# Antibody mutations at the surface of a DUF2188 protein

The target is a DUF2188 domain-containing protein from Actinomycetes: MAQGDIETYWEDGSWKNRREGSERAFGVGYGTKDEAIAAGRAAAQTDKVEHVIKNQDGTISEKNSYGHDPRNVPG

The starting antibody Fv, with heavy (HC) and light (LC) chains each numbered sequentially: VH: QVQLVQSGAEVKKPGASVKVSCKASGYTKTNSFAHWVRQAPRQGLEWMGEIHTKNGRTRLNQKFKDRVTMTRDTSTSTVYMELSSLRSEDTAVYYCARGRNGDALIYWGQGTLVTVSS VL: DIVMTQTPLSLSVTPGQPASISCRSSQSLSDGAFIYRLYWYLHKPGQPPQLLIYEASNRYSGVPDRFSGSGSGTDFTLKISRVEAEDVGVYYCMQTLEYPFTFGGGTKVEIK

The two are predicted to dock like this:
């Protein structure tokens, strides 16, 4: 996971988002994994970094890159 | 439903110590830091420090130097703040506060008035 | 330490009128992704402080929509579109970008 990427993870009974290298989550907590993923995706898209989504056991479920998104390329 | 209940008001003389407790109920899993914030009469809010409720690690406001100690008892879901070498300017209402998983202070105790007087 | 400066120090408002409170930090509170480690609290008489706005612009659950936060970098604003009697109290901004966490000096809002 590169510096500045966004991680959606499970800790202490809730889904959380943090930036890699930070020990502090952002947001106020999420009731579901999907809510946390949506918030994490929005942050990763904004900063054009990767979004790493982990399972409750800490293994990687999904990894999406937004840093090299060719959205301004036709079709 | 999370509730933070603090110990009762205290009257102390200069040079003494005070230990304020903050017991969480309805908060069965630790997922954030516990914080202490005080307000002296006619003053603003002042952050004193935080303690991680699981591992006991602290970050303390250096304004208090070595006068403040924060501890916890995981078996009772209680955190403590002890302020030593009390001065009259330590007269304040002391609040404990907790978040969930960000820095927002969401849950607040009722406050504990500590009066330091000769 | 990051210094937080609030203006005005006090505000006397006719009910139903808007109010605007400014908070300026001595350094940027940006934590990337338009995340600003800036929080607004209301401290009503006889009650503990209560969270209004987290991360500069997000209204906390249960907070009326007449409250809004905005700003970026070092300049942040709390607006109350129509002040009501229950809005009386002292408003504080707080930063958590760096230890120690610091509050602004407070803005007292009074009716009339």

All structures and binding outcomes here are computed predictions, not measurements.

## The light chain and CDR-H1

Trial 1 is LC Arg37Tyr/Tyr54Ser. LC Arg37 hydrogen-bonds to the backbone of target Arg24 and Ala25, while LC Tyr54 rests on target Gly27 and Val28. Once the pair is introduced, the antibody becomes a weaker binder in the prediction, so the starting design remains the template, the best design so far. No reliable pose emerges, and either mutation could be responsible.

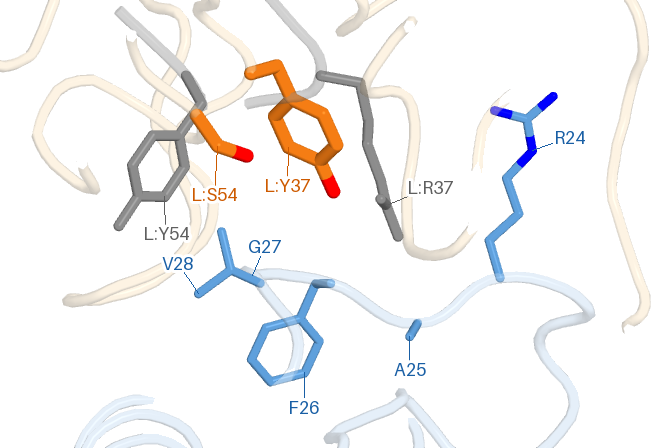
LC Arg37Tyr/Tyr54Ser beside target Arg24 to Val28, with old side chains gray, new ones orange and target residues blue. The close-ups each come from a single predicted structure, whose polar contacts are dashed; the text goes by what most predictions agree on, which may be fewer bonds.

Trial 2 is HC Thr30Ser/LC Ile35Phe. The threonine grazes target Asp12, and the isoleucine packs against target Phe26. Upon mutation, the complex is predicted to form about as readily, and the template stays. The new ring reaches target Ala43 as well as Phe26, while neighboring contacts show gains and losses that may cancel.

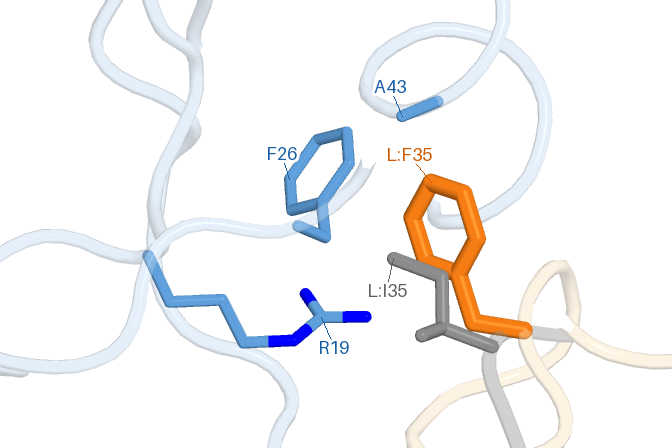
LC Ile35Phe with target Arg19, Phe26 and Ala43.

Trial 3, LC Arg37Leu, changes only the arginine, which bonds to the target backbone despite the like charge of target Arg24 nearby. In this model, the mutation appears to leave the antibody worse at binding. The pose is uncertain, but both replacements tried here suggest that the arginine's hydrogen bonds outweigh any repulsion.

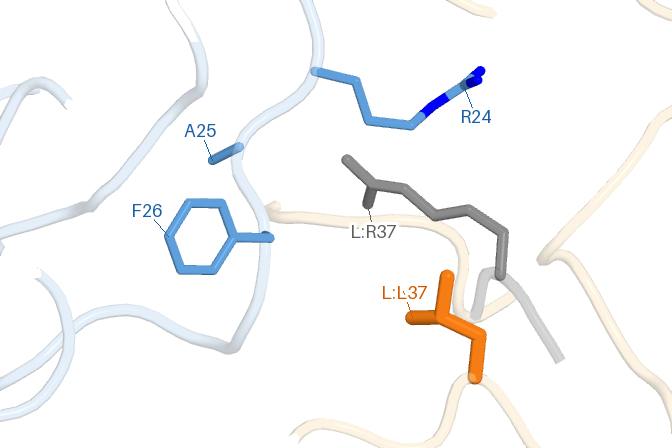
LC Arg37Leu with target Arg24, Ala25 and Phe26.

Trial 4, LC Ala33Ser, alters a residue that touches target Ala43 and bonds through its backbone to target Asp47. When it comes to this mutation, predicted binding stays about where it was, and the alanine is kept. No dependable pose shows what the hydroxyl does.

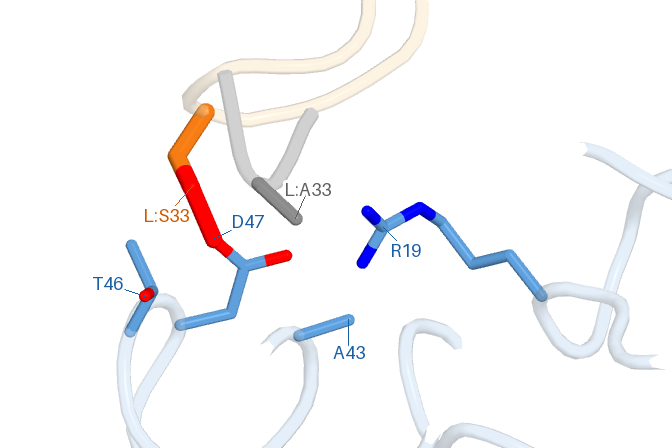
LC Ala33Ser with target Arg19, Ala43, Thr46 and Asp47.

Trial 5, HC Asn31Val, replaces a residue that brushes target Asp12 and Lys16. Following the mutation, the modelled complex is about equally stable, and the template is unchanged. Valine makes no lasting contact, so the asparagine probably contributes little.

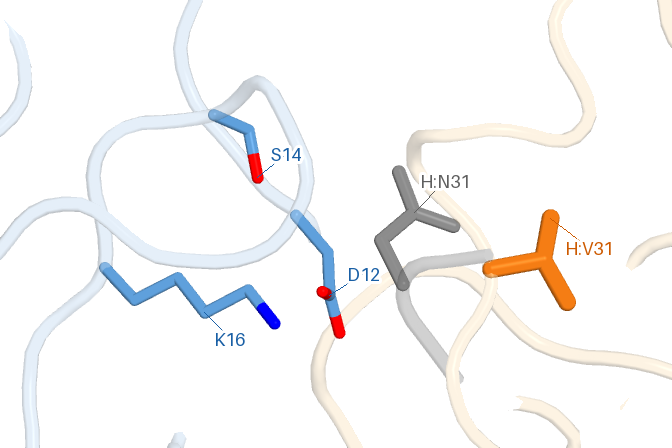
HC Asn31Val with target Asp12, Ser14 and Lys16.

Trial 6, LC Ala33Tyr, returns to the alanine beside target Ala43 and Asp47. Once tyrosine is introduced, the antibody is predicted to bind far more tightly, and this variant becomes the template. The ring packs against target Gly4, Arg19, Asp47 and Val49. The pose shifts, with LC Asp31 gaining a salt bridge to target Arg19 and LC Phe34 engaging target Asp47. A broad aromatic side chain probably spans a surface that alanine and serine are too short to cover.

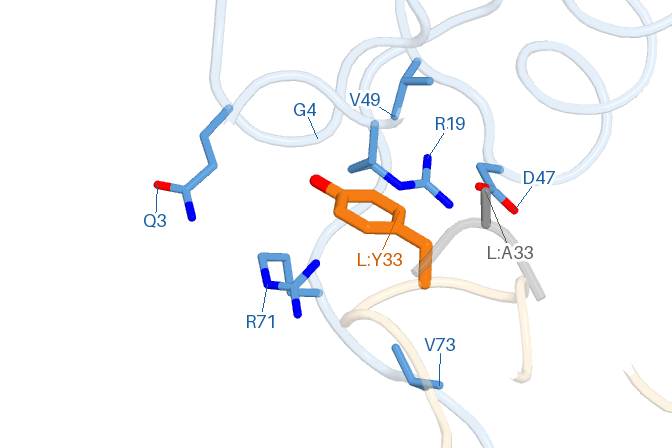
LC Ala33Tyr, with the old binder laid onto the new pose, near target Gly4, Arg19, Asp47 and Val49.

## Around the target loop from Arg24 to Gly29

Trial 7 is HC Gly102Phe, in CDR-H3, where the glycine lightly touches target Ala25, Phe26 and Gly27. Upon this mutation, the complex is predicted to form far less readily. The ring contacts target Lys16 and Ala25 through Gly29, but the pose shifts, and HC Ser32 and HC Lys54 lose their polar links to target Asp12. Making room for the ring seems to cost more than its packing returns.

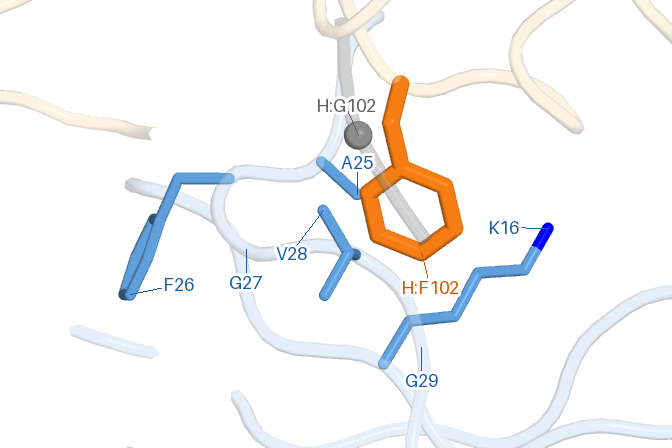
HC Gly102Phe with target Lys16 and Ala25 to Gly29.

Trial 8, HC Gly102Thr, puts a smaller side chain against the same loop. In this model, it appears to leave the antibody worse at binding. Threonine packs along target Ala25 to Val28 and bonds to the Gly27 backbone, while HC Asn101 loses its packing on target Val28 and Gly29. Even modest bulk may crowd this spot, or the loop may need glycine's backbone freedom.

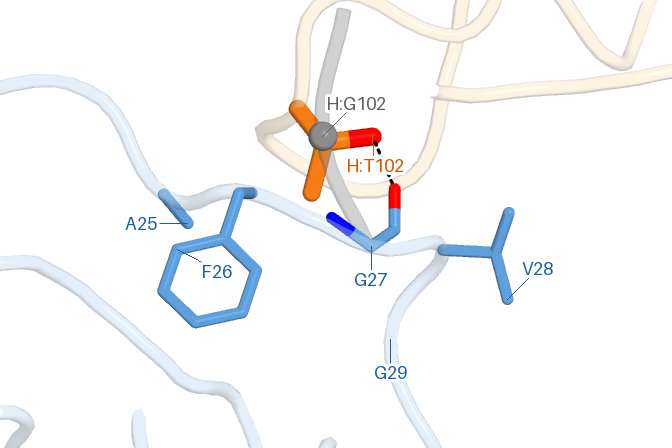
HC Gly102Thr with target Ala25 to Gly29.

Trial 9 is LC Tyr54Phe/Glu55Asp. The tyrosine lies on target Gly27 and Val28, and the glutamate packs against target Phe26 and bonds to the Gly27 backbone. As for this pair, predicted binding gets worse. Phenylalanine keeps the ring's contacts, whereas aspartate keeps the hydrogen bond but loses the packing. LC Arg37 also loses its bond to target Arg24. The shorter acid is a plausible cause, though neither mutation is tested alone.

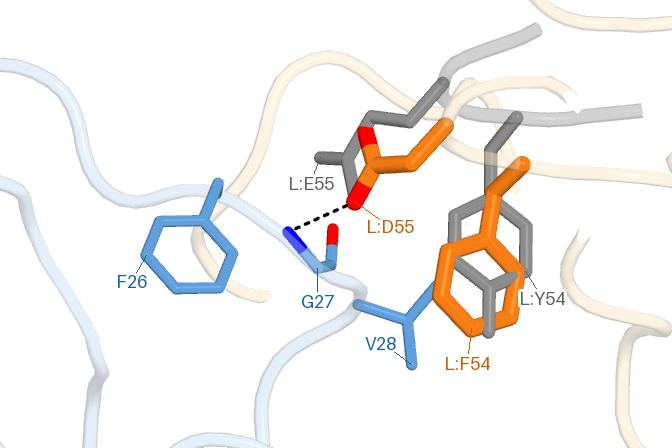
LC Tyr54Phe/Glu55Asp with target Phe26, Gly27 and Val28.

Trial 10, HC Ile106Leu, moves the branch in a side chain resting on target Val28. Following the mutation, the computed complex is about as stable, and isoleucine stays. Leucine only grazes that valine, suggesting some latitude in this contact.

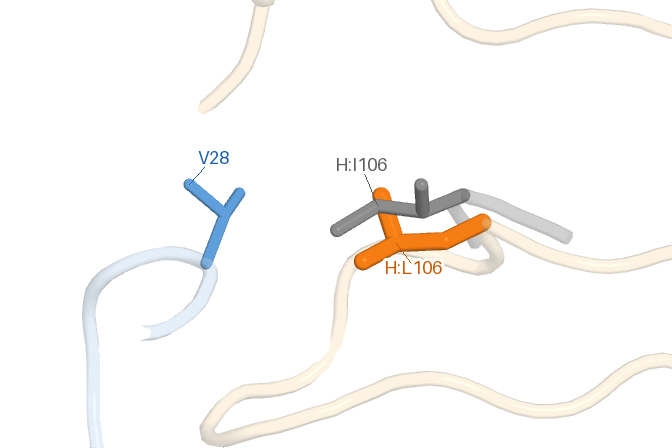
HC Ile106Leu with target Val28.

Trial 11, LC Leu97Trp, enlarges a CDR-L3 residue with no consistent target contact in the current template. Once tryptophan is introduced, the antibody is expected to bind more weakly. It finds no stable partner either, and HC Asn101 loses its packing on target Val28. The contacts offer no clear explanation.

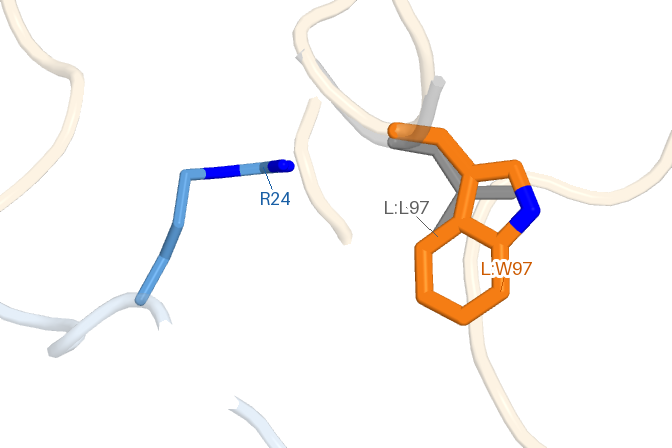
LC Leu97Trp near target Arg24.

Trial 12, HC Asn101Gly, removes a side chain lying against target Lys16, Val28 and Gly29. Upon its removal, the complex is predicted to form more readily, and the mutation joins the template. Glycine merely skims target Lys16 and Ala25 to Gly29, so added packing cannot explain the gain. It may relieve backbone strain or avoid the cost of burying a polar amide.

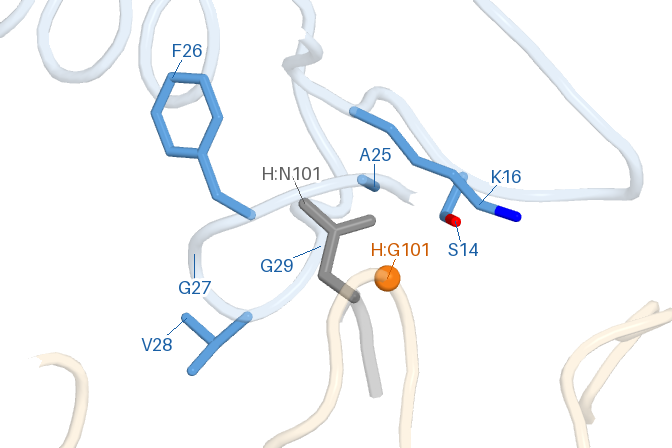
HC Asn101Gly with target Ser14, Lys16 and Ala25 to Gly29.

## CDR-L1 and the heavy-chain loops

Trial 13, LC Ser30Ile, changes a serine in faint contact with target Val73 and Pro74. In this model, the mutation appears to leave the antibody far worse at binding. Isoleucine has no persistent partner. Despite new heavy-chain contacts, salt bridges vanish between LC Asp31 and target Arg19 and between HC Glu50 and target Arg24. The branched, nonpolar side chain may reshape CDR-L1 and disturb how both chains sit.

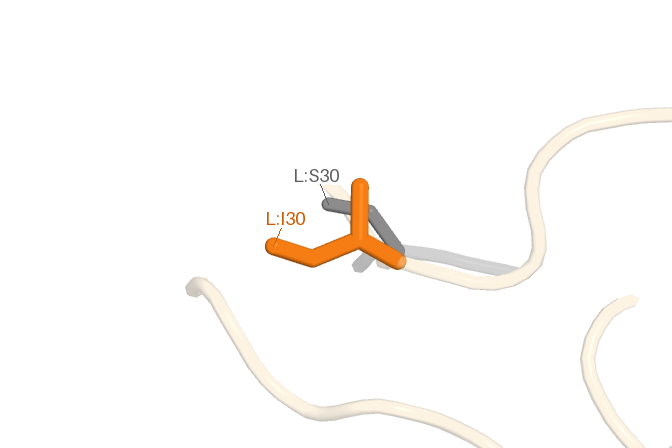
LC Ser30Ile, with the old binder laid onto the new pose and no target residue close enough to draw.

Trial 14 is HC Asn31His/LC Phe34Ser. The asparagine now has no regular contact, while the phenylalanine touches target Thr46, Asp47, Asn72 and Pro74 and bonds through its backbone to Asp47. When it comes to this pair, predicted binding gets better, and both enter the template. Histidine packs against target Asp12, and their backbones hydrogen-bond. Serine gives up the ring's packing but keeps the backbone bond and adds a side-chain bond to target Asp47, whose carboxylate suits a hydroxyl donor. Either mutation, or both, could supply the gain.

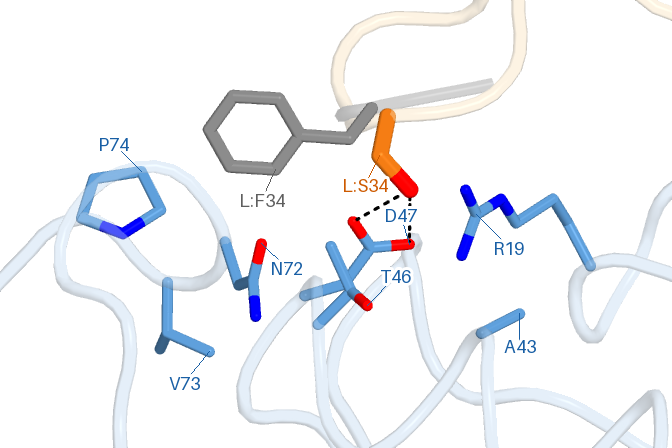
LC Phe34Ser near target Thr46, Asp47, Asn72 and Pro74.

Trial 15, HC Ala104Met, lengthens a residue that just reaches target Val28. Following the mutation, the modelled complex is less stable. Methionine lies against target Gly27 and Val28, but HC Ile106 loses its packing on that valine, so the side chains may compete for space.

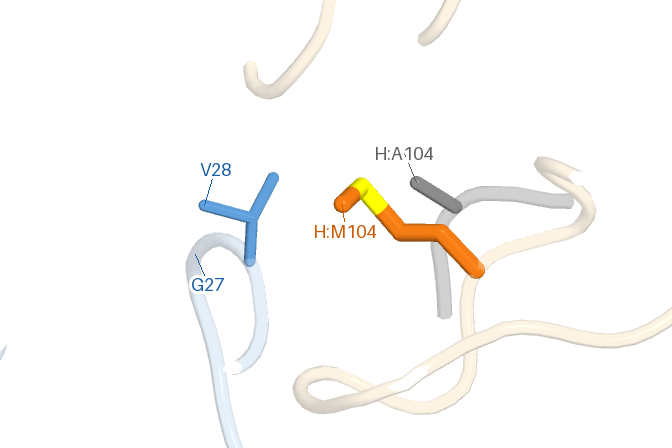
HC Ala104Met with target Gly27 and Val28.

Trial 16, LC Ile35Tyr, revisits the isoleucine on target Phe26. Once tyrosine is introduced, the antibody becomes a far weaker binder in the prediction. The ring reaches target Phe26 and Ala43, but LC Tyr33 parts from target Val49, LC Arg37 from target Phe26, and HC Arg57 from target Glu23. Since phenylalanine is tolerated in trial 2, the hydroxyl may fit poorly, or the current template may have less room for a ring.

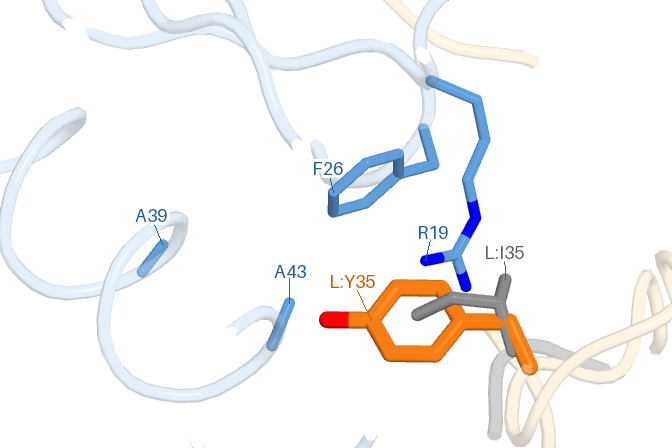
LC Ile35Tyr with target Arg19, Phe26, Ala39 and Ala43.

Trial 17 makes HC Gly102Phe again, now next to HC Gly101. The glycine being replaced brushes target Ala25 and Gly27. Upon mutation, the complex is predicted to form far less readily. The ring contacts target Lys16 and Ala25 through Tyr30, while HC Phe33 and HC Glu50 lose their hold on target Arg24. In both templates, bulk here appears to disrupt contacts elsewhere.

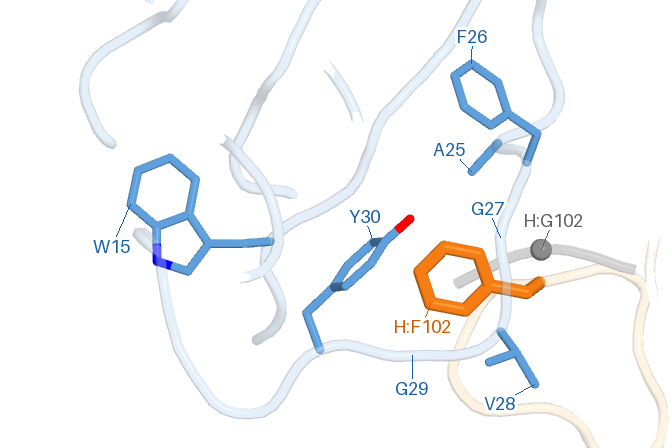
HC Gly102Phe with target Trp15 and Ala25 to Tyr30.

Trial 18 is HC Arg100Pro/LC Tyr33Asn. The arginine's backbone bonds to target Ser14, and the tyrosine covers target Gly4, Arg19, Asp47 and Val49, also bonding to the Gly4 backbone. In this model, the pair appears to leave the antibody far worse at binding. Proline's backbone bonds to target Ser14 and Lys16, but asparagine offers only a backbone bond to target Asp47. Given trial 6, losing the ring is the likelier cause, although proline's rigidity may contribute.

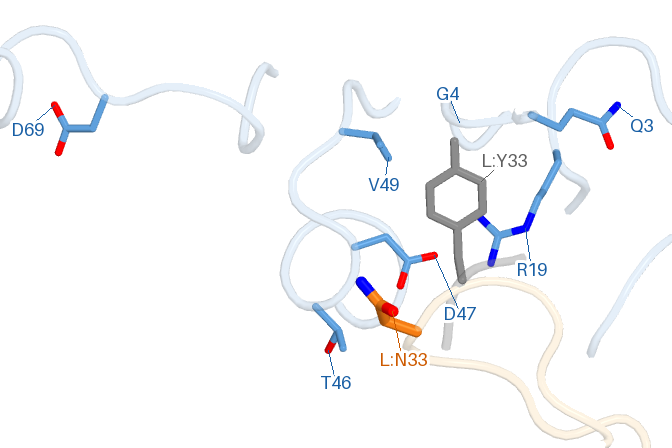
LC Tyr33Asn near target Gly4, Arg19, Asp47 and Val49.

## The whole interface

The best design of the series carries HC Asn31His/Asn101Gly and LC Ala33Tyr/Phe34Ser. It has a confidently modelled interface and is predicted to bind far better than the starting design.

Its sequence is: VH: QVQLVQSGAEVKKPGASVKVSCKASGYTKTHSFAHWVRQAPRQGLEWMGEIHTKNGRTRLNQKFKDRVTMTRDTSTSTVYMELSSLRSEDTAVYYCARGRGGDALIYWGQGTLVTVSS VL: DIVMTQTPLSLSVTPGQPASISCRSSQSLSDGYSIYRLYWYLHKPGQPPQLLIYEASNRYSGVPDRFSGSGSGTDFTLKISRVEAEDVGVYYCMQTLEYPFTFGGGTKVEIK

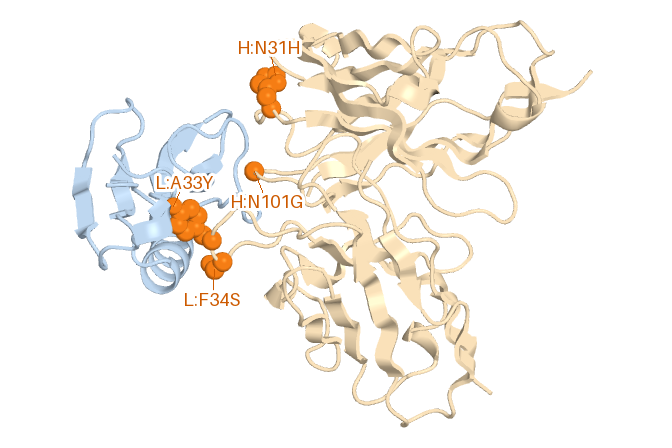
The final complex, with the target pale blue, the binder pale orange and side chains that differ from the start as orange spheres.

The predictions most clearly favor a large aromatic side chain, tyrosine, at LC 33, covering target Gly4, Arg19, Asp47 and Val49. They also favor LC Ser34 facing target Asp47 and HC His31 facing target Asp12, though these are supported only as a pair.

Along target Ala25 to Gly29, they favor small CDR-H3 residues: glycine at HC 101 and HC 102, and alanine at HC 104. Packing and hydrogen bonds to this loop come from LC Ile35, Arg37, Tyr54 and Glu55, and either isoleucine or leucine serves at HC 106. Complementary charges complete the modelled interface, with HC Glu50 and HC Asp103 facing target Arg24, LC Asp31 facing target Arg19, HC Lys54 facing target Asp12, and HC Arg57 facing target Glu23.

The predictions disfavor added bulk at HC 102, HC 104 and LC 97, isoleucine at LC 30, tyrosine at LC 35, and the loss of LC Arg37. Extra packing is worth having on this target when the surrounding hydrogen bonds, salt bridges and packing largely survive it.